The target was an amino acid transporter from Streptomyces.

Target sequence: MQITCAARNALGWVVPMNITDLFDVLDALQSAETPCWVAGGWGVDVLVGRQTREHRDVDLALDAAKETEALRALEALGYCIETDQRPARVELAAPGRRWADLHPVVFDDEGVGRQADLQGGFFVYPPDAFVTGTFQGRSIPCLSVSQQLAFRCGYTLRDVDRHDIAQLQGLSGRRQD

Starting minibinder sequence: MLEALIAFARDFFRANGFSRRDESDFVDGLRAVGADSYEAFAEVADEFFSYKDHSPRPYNTMLDALEEFRRSQ

Computed backbone of the complex, before any changes:
């Protein structure tokens, strides 16, 4: 029995976010000159260069010094704060069940980023965590393969984590050359 | 068992600063599945937290809390 499939069908929690929605968010943030990097599931697909699964939100690491500007830009696009768990994250929602999940990162003088977590600790972003992927010919700032894997290390994995790790490992194997 | 798991879930979301919408959506998921076991609960959590945070950490926080709840029963 596939209880997970039945749960997904019965719940209808999230309409998948499409690439146009992602690009609208990225365009708004670029116009506001707020540095951001695509993380999470979309970040994996940006590294792969194609969409490998449905995505229900966009996860962004952003410069904490520009958080106010980023929020203003997304509000102008029609997003509103739905969950405020700062300093760890701010989730914004727009009509049509679209979500943008913002992760403010504080950078030190050496370029190391630190993002608060929900338990009083933080995630660490080494300077080499920030790269550029290509998706449909567009250069998109995103997190490195190593950083995406590091964020999933040491946990009981969600089904989407198993999928994403397989995609990232496939990239590592191809890059050995 | 379902109502006990629902009460646990509500306490978890409130203690961790999630929105009322998140709490309601998760509880609706538990009811829709009829989640009357810890395994069924964890499957609902897997699906729900698929769009929460860029890592599995929030999902694991709930699983750890669930284990503590299980041991207290």
């Amino acid at each position: 029995m596939q209880i997970t499939c039945a749960a997904r069908n019965a719940l209808g929690w999230v309409v998948p976010m499409n690439i146009t929605d992602l690009f609208d968010v990225l365009d708004a943030l670029q116009s506001a000159e707020t540095p951001c990097w695509v993380a999470g599931g979309w970040g994996v697909d940006v590294l792969v260069g194609r969409q490998t699964r449905e995505h229900r939100d966009v996860d962004l690491a952003l410069d904490a010094a520009k958080e106010t500007e980023a929020l203003r830009a997304l509000e102008a696009l029609g997003y509103c704060i739905e969950t405020d768990q700062r300093p760890a994250r701010v989730e914004l929602a727009a009509p049509g069940r679209r979500w943008a999940d913002l992760h403010p990162v504080v950078f030190d003088d050496e370029g190391v980023g630190r993002q608060a977590d929900l338990q009083g600790g933080f995630f660490v972003y080494p300077p080499d965590a920030f790269v550029t992927g290509t998706f449909q010919g567009r250069s998109i700032p995103c997190l490195s393969v190593s950083q995406q894997l590091a964020f999933r290390c040491g946990y009981t994995l969600r089904d989407v984590d198993r999928h994403d790790i397989a995609q990232l490992q496939g990239l590592s194997g191809r890059r050995q050359d | 068992m379902l109502e006990a798991l629902i009460a646990f879930a509500r306490d978890f979301f409130r203690a961790n600063g999630f929105s009322r919408r998140d709490e309601s959506d998760f509880v609706d998921g538990l009811r829709a599945v009829g989640a009357d076991s810890y395994e069924a609960f964890a499957e609902v959590a897997d699906e729900f937290f698929s769009y929460k945070d860029h890592s599995p950490r929030p999902y694991n926080t709930m699983l750890d809390a669930l284990e503590e709840f299980r041991r207290s029963q």

All structures and binding outcomes here were predicted in silico, not measured.

Step 1. The F18Q/L63Y variant looked, in prediction, like a far worse binder than the starting design, which remained the parent sequence. Binder loop residue F18 had rested against target Q85, and L63 in helix 4 against target T156. The variant could not be placed reliably, so its contacts offered no explanation.

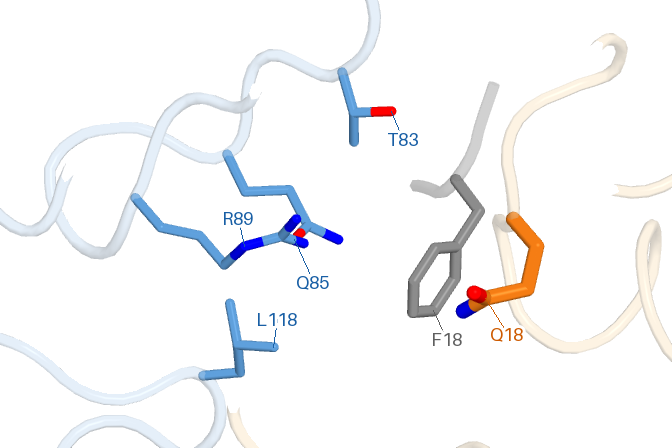
F18Q, with the old side chain gray, the new one orange, and target T83, Q85, R89 and L118 blue. Throughout, dashed lines are the polar contacts of just the one model drawn; the discussion ignores those that don't recur across predictions.

Step 2. A quick pass on F18R/D46P predicted severe harm to binding, with no trustworthy pose. Binder D46 had touched target R158 and D159. Proline may have disrupted helix 3, though F18 was replaced too.

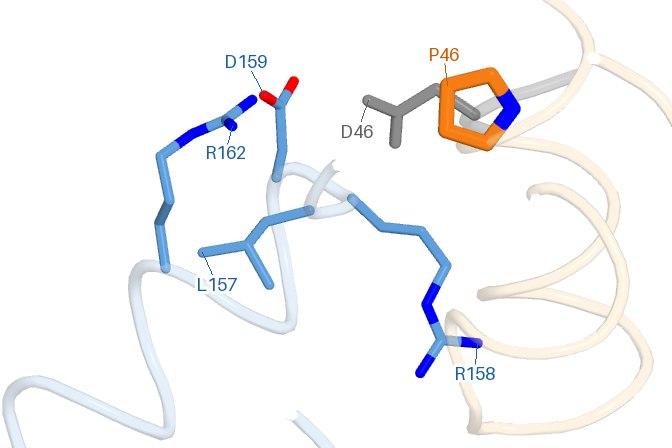
D46P laid onto the parent pose, near target R158 and D159.

Step 3. Given D46R/H54L, the binder was expected to bind worse. R46 replaced a like-charge pairing with a salt bridge to target D159. In the binder loop, however, L54 kept target D59, H103 and F151 but lost F123 and the hydrogen bond to Q115. Binder R57 also lost its hydrogen bond to target Y155. These losses plausibly outweighed the new bridge.

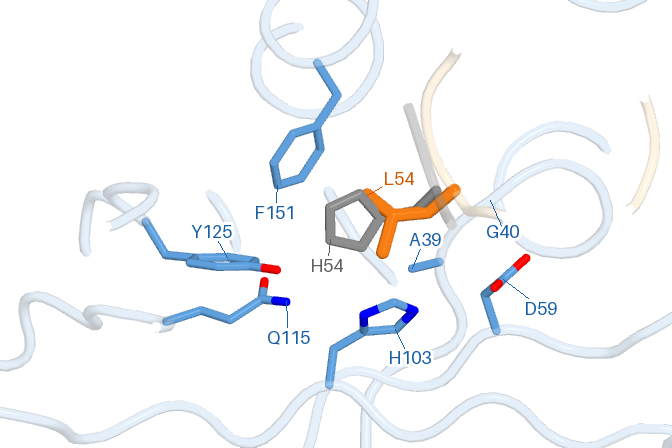
H54L among target D59, H103, Q115 and F151.

Step 4. For F18L/A32R/Y51R, the computed binding call was greatly weakened. Binder A32 in helix 2 had grazed target A10 and L11, while Y51 in helix 3 lay against target V14 and R56. No dependable complex emerged, and no single mutation could be blamed.

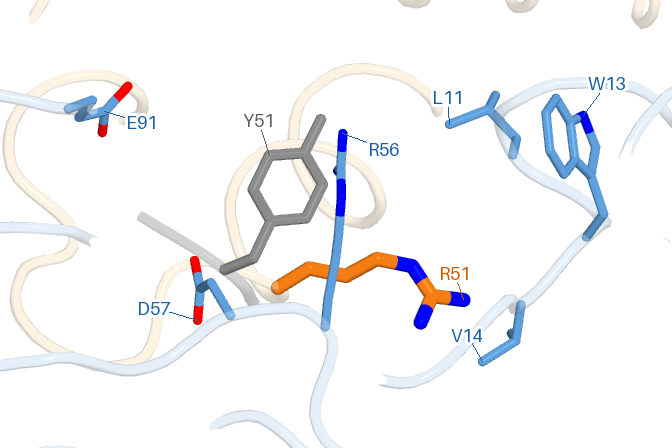
Y51R near target V14, R56, D57 and E91.

Step 5. On P56A/N60V, the predicted verdict was strongly unfavorable. Binder P56, at the start of helix 4, had nestled among target R152, Y155, R158 and D161, whereas alanine made no lasting contact. V60 kept target Y155 but lost the hydrogen bond to the T156 backbone. Proline's rigid ring, asparagine's amide or both probably helped seat this helix.

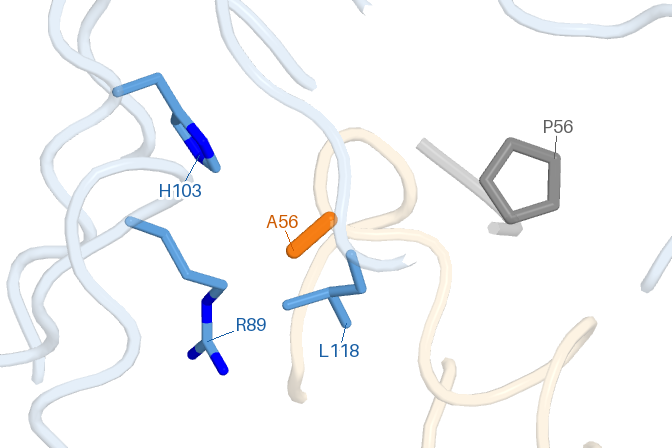
P56A, with the old binder laid onto the new pose, near target R89, H103 and L118.

Step 6. The F18V/H54R variant's modelled engagement with the target faded sharply. V18 gave up target Q85 and only brushed T83. R54 lost target F123 but kept the Q115 hydrogen bond and added others to Y125 and R152. The extra bonds made the result hard to explain, although losing the aromatic ring of F18 may have contributed.

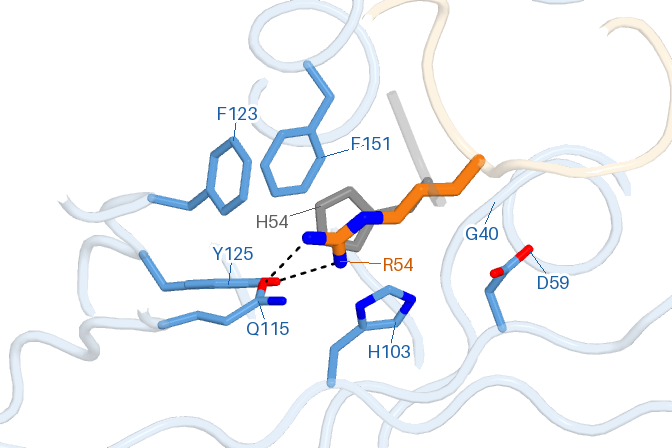
H54R among target D59, H103, Q115, Y125 and F151.

Step 7. The P56N/N60Y variant looked like a much poorer predicted binder than the parent sequence. Its placement was uncertain, but the result echoed step 5, again suggesting that the original pair suited the target surface around Y155 and T156.

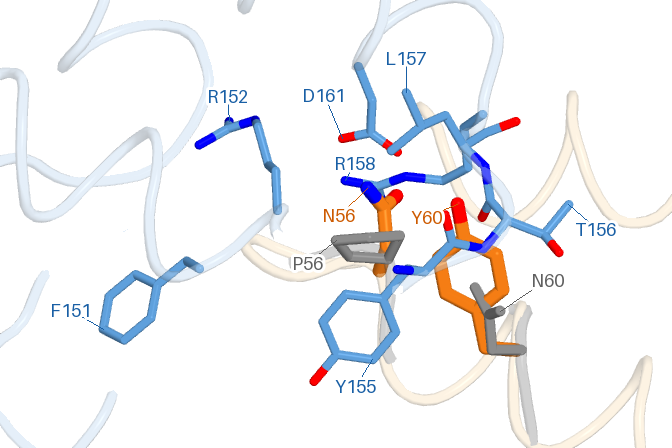
P56N/N60Y laid onto the parent pose, near target R152, Y155, T156 and D161.

Step 8. F48L/R57H seemed to hurt computed binding badly, leaving no credible pose. Binder F48 had leaned on target W13, and R57 had formed a salt bridge with target D117 and a hydrogen bond with Y155. The shorter replacements may have fallen out of reach of these partners.

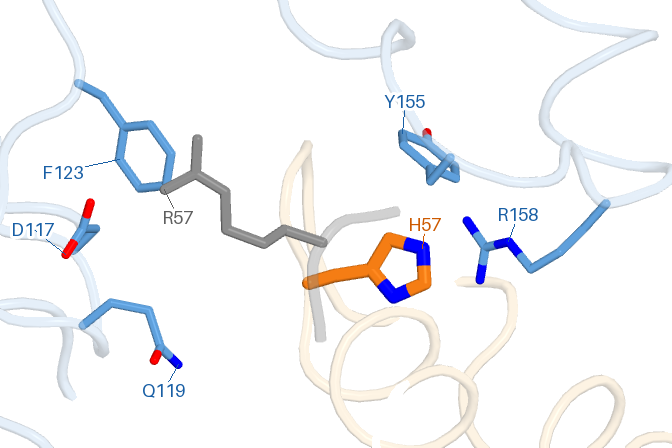
R57H near target D117, F123 and Y155.

Step 9. With E43R/Y51F, the binder was predicted to bind better, and this became the parent sequence. In helix 3, E43 had only skimmed target I3, whereas R43 reached target M1 and hydrogen-bonded to its backbone. F51 stayed against target R56 but left V14, so the tyrosine hydroxyl appeared dispensable. The binder's G17 backbone also gained a hydrogen bond to target Q85. Either mutation could have driven the gain.

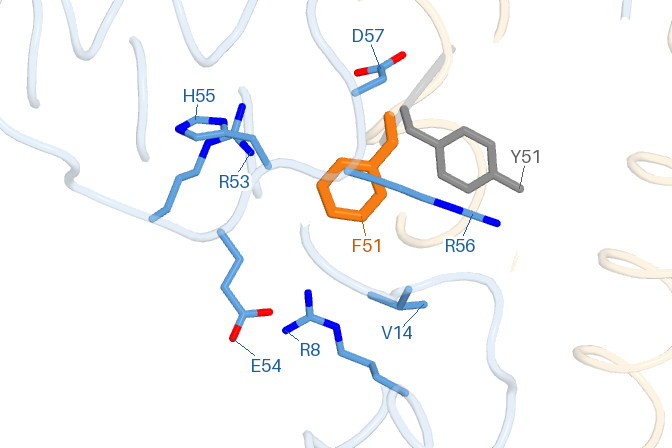
Y51F near target V14, R56 and D57.

Step 10. The predicted call on A40R/E47R/Y59F was much weaker binding, without a reliable structure. Binder A40 had made no consistent contact, Y59 had touched target R158, and E47 had formed a salt bridge with target R8. Reversing that charge may have caused repulsion, though it was not tested alone.

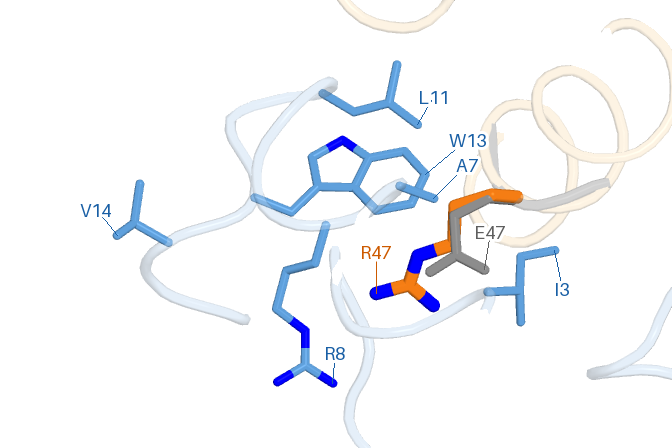
E47R near target I3, R8 and W13.

Step 11. For G29W/R57I, the modelled verdict was heavily unfavorable. W29 in helix 2 gained contact with target R8 and L11, but the nearby binder D25 lost its backbone hydrogen bond to target W13. I57 retained target F123 and Y155 without arginine's polar bonds. Added bulk, lost polarity or both could have been responsible.

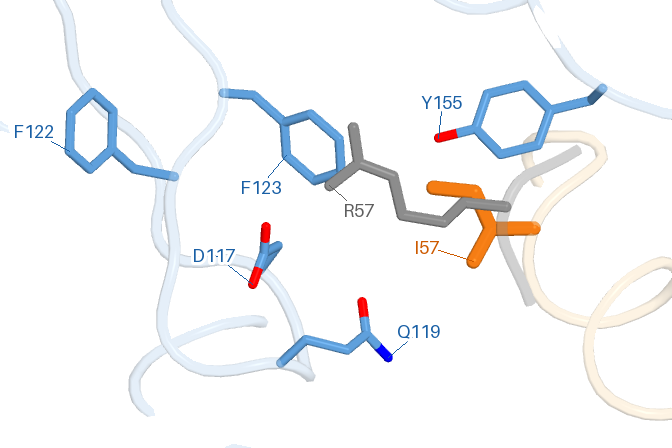
R57I near target D117, F123 and Y155.

Step 12. The R43F/V44L/P56E variant's predicted engagement fell steeply, and its position was unresolved. Binder R43 and V44 had met target M1 and I3, respectively. As in steps 5 and 7, removing P56 accompanied a large loss, but other mutations came with it.

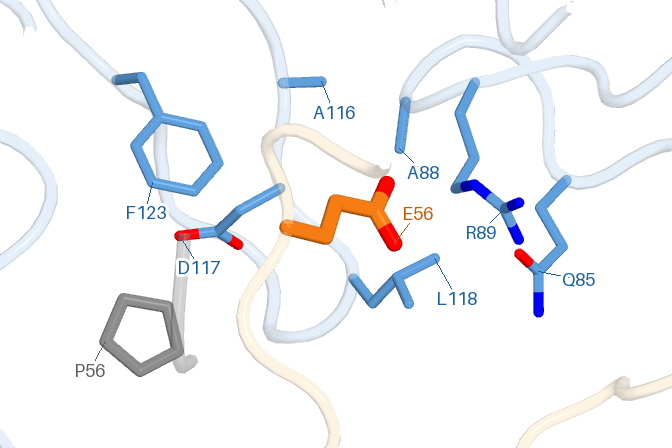
P56E laid onto the parent pose, with target R89, D117, L118 and F123.

Step 13. The D46N/R57E variant looked like a better binder in prediction and became the parent sequence. N46 removed a negative charge beside target D159 and hydrogen-bonded to both its side chain and its backbone. E57 traded the salt bridge with target D117 for a like-charge pairing, yet gained a hydrogen bond to the backbone of target L118, which binder P58 now touched too. Relief near D159, the new hold on L118 or both may have paid for the lost bridge.

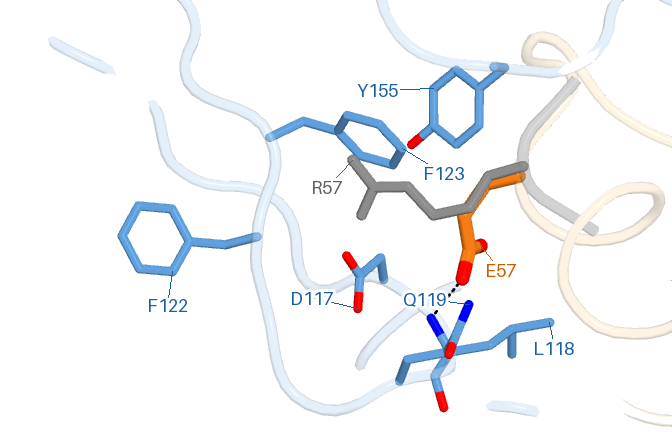
R57E near target D117, L118, F123 and Y155.

Step 14. A pass on E47A/F51R/K52I predicted a benefit to binding, and all three mutations joined the parent sequence. A47 surrendered the salt bridge to target R8, but its backbone hydrogen-bonded to target R56. R51 took over binder K52's salt bridge to target E91 and lay along target R56, D57 and W99. I52 shed a positive charge near target R56, touched R89 and made a backbone hydrogen bond to R158. Arginine at binder position 51 had fared badly in step 4, so its value perhaps depended on accompanying changes such as removing K52.

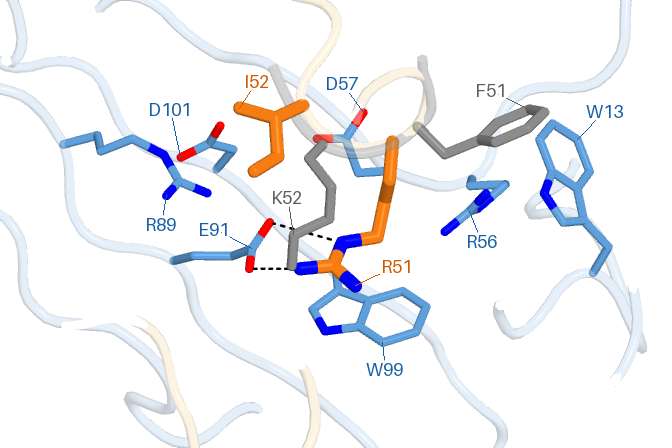
F51R/K52I near target R56, D57, R89, E91 and W99.

Step 15. Given R21A/D53A, the binder was expected to bind far worse, and no convincing pose was found. R21 in helix 2 had formed a salt bridge with target E82. Binder loop residue D53 had formed another with target R53 and hydrogen-bonded to the G41 backbone. Alanine could supply none of these bonds, a likely cause of the decline.

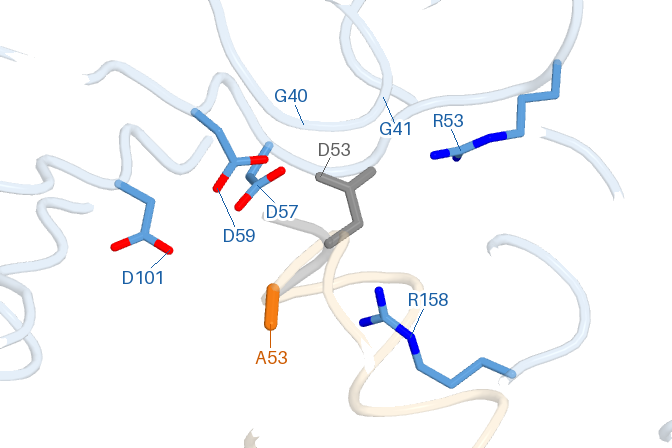
D53A laid onto the parent pose, near target G40, G41 and R53.

Step 16. For R21Y/E57R, the computed call was greatly weakened binding. Y21 touched target R8 and E82 but could not form a salt bridge. R57 recovered its bridge to target D117 while giving up L118. Elsewhere, binder D25 lost its bridge to target R97. Together with step 15, this hinted that R21 mattered, without isolating it.

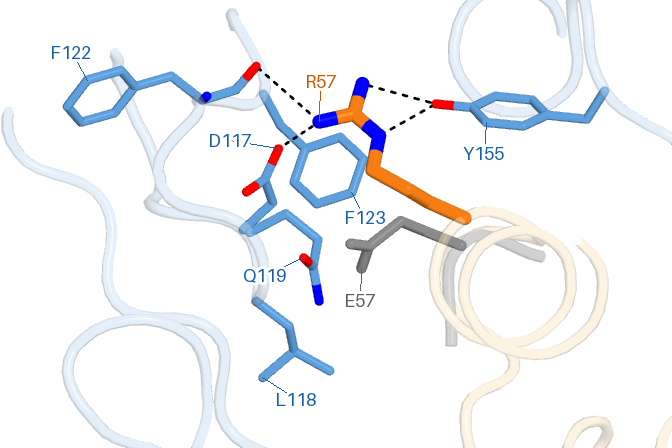
E57R near target D117, L118, F122 and Y155.

The best design came from step 14. It carried E43R/D46N/E47A/Y51R/K52I/R57E and was predicted to bind far better than the start.

Final sequence: MLEALIAFARDFFRANGFSRRDESDFVDGLRAVGADSYEAFARVANAFFSRIDHSPEPYNTMLDALEEFRRSQ

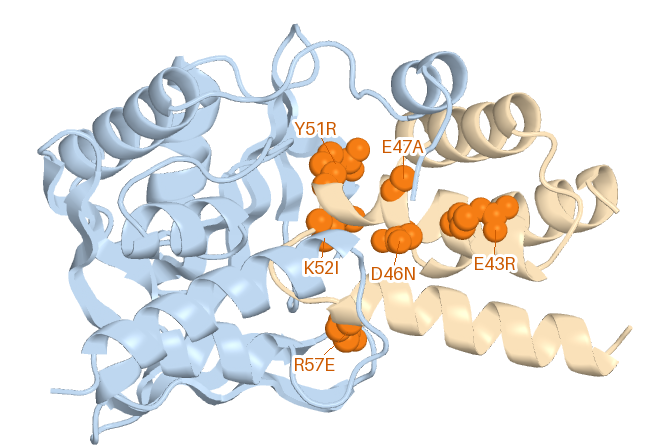
The final complex, with the target pale blue, the binder pale orange and side chains that differ from the start as orange spheres.

The predictions favored an interface carried by the end of binder helix 3, the following loop and helix 4, although every preference was inferred from combined mutations. At its center, they favored a neutral amide at binder position 46 beside target D159, and arginine at 51 facing target E91, paired with a hydrophobic residue at 52. The loop suited an acid at 53 for target R53 and histidine at 54 for target Q115. Helix 4 did best with proline at 56, glutamate at 57 reaching the target L118 backbone, and asparagine at 60 reaching the target T156 backbone.

At the edges, the predictions favored keeping aromatic F18 against target Q85 and positive R21 against target E82. They argued against replacing F18 or P56, putting proline into helix 3, or stripping the polar side chains from binder positions 53, 54, 57 and 60. A new salt bridge was no guarantee of better predicted binding when other contacts were lost with it.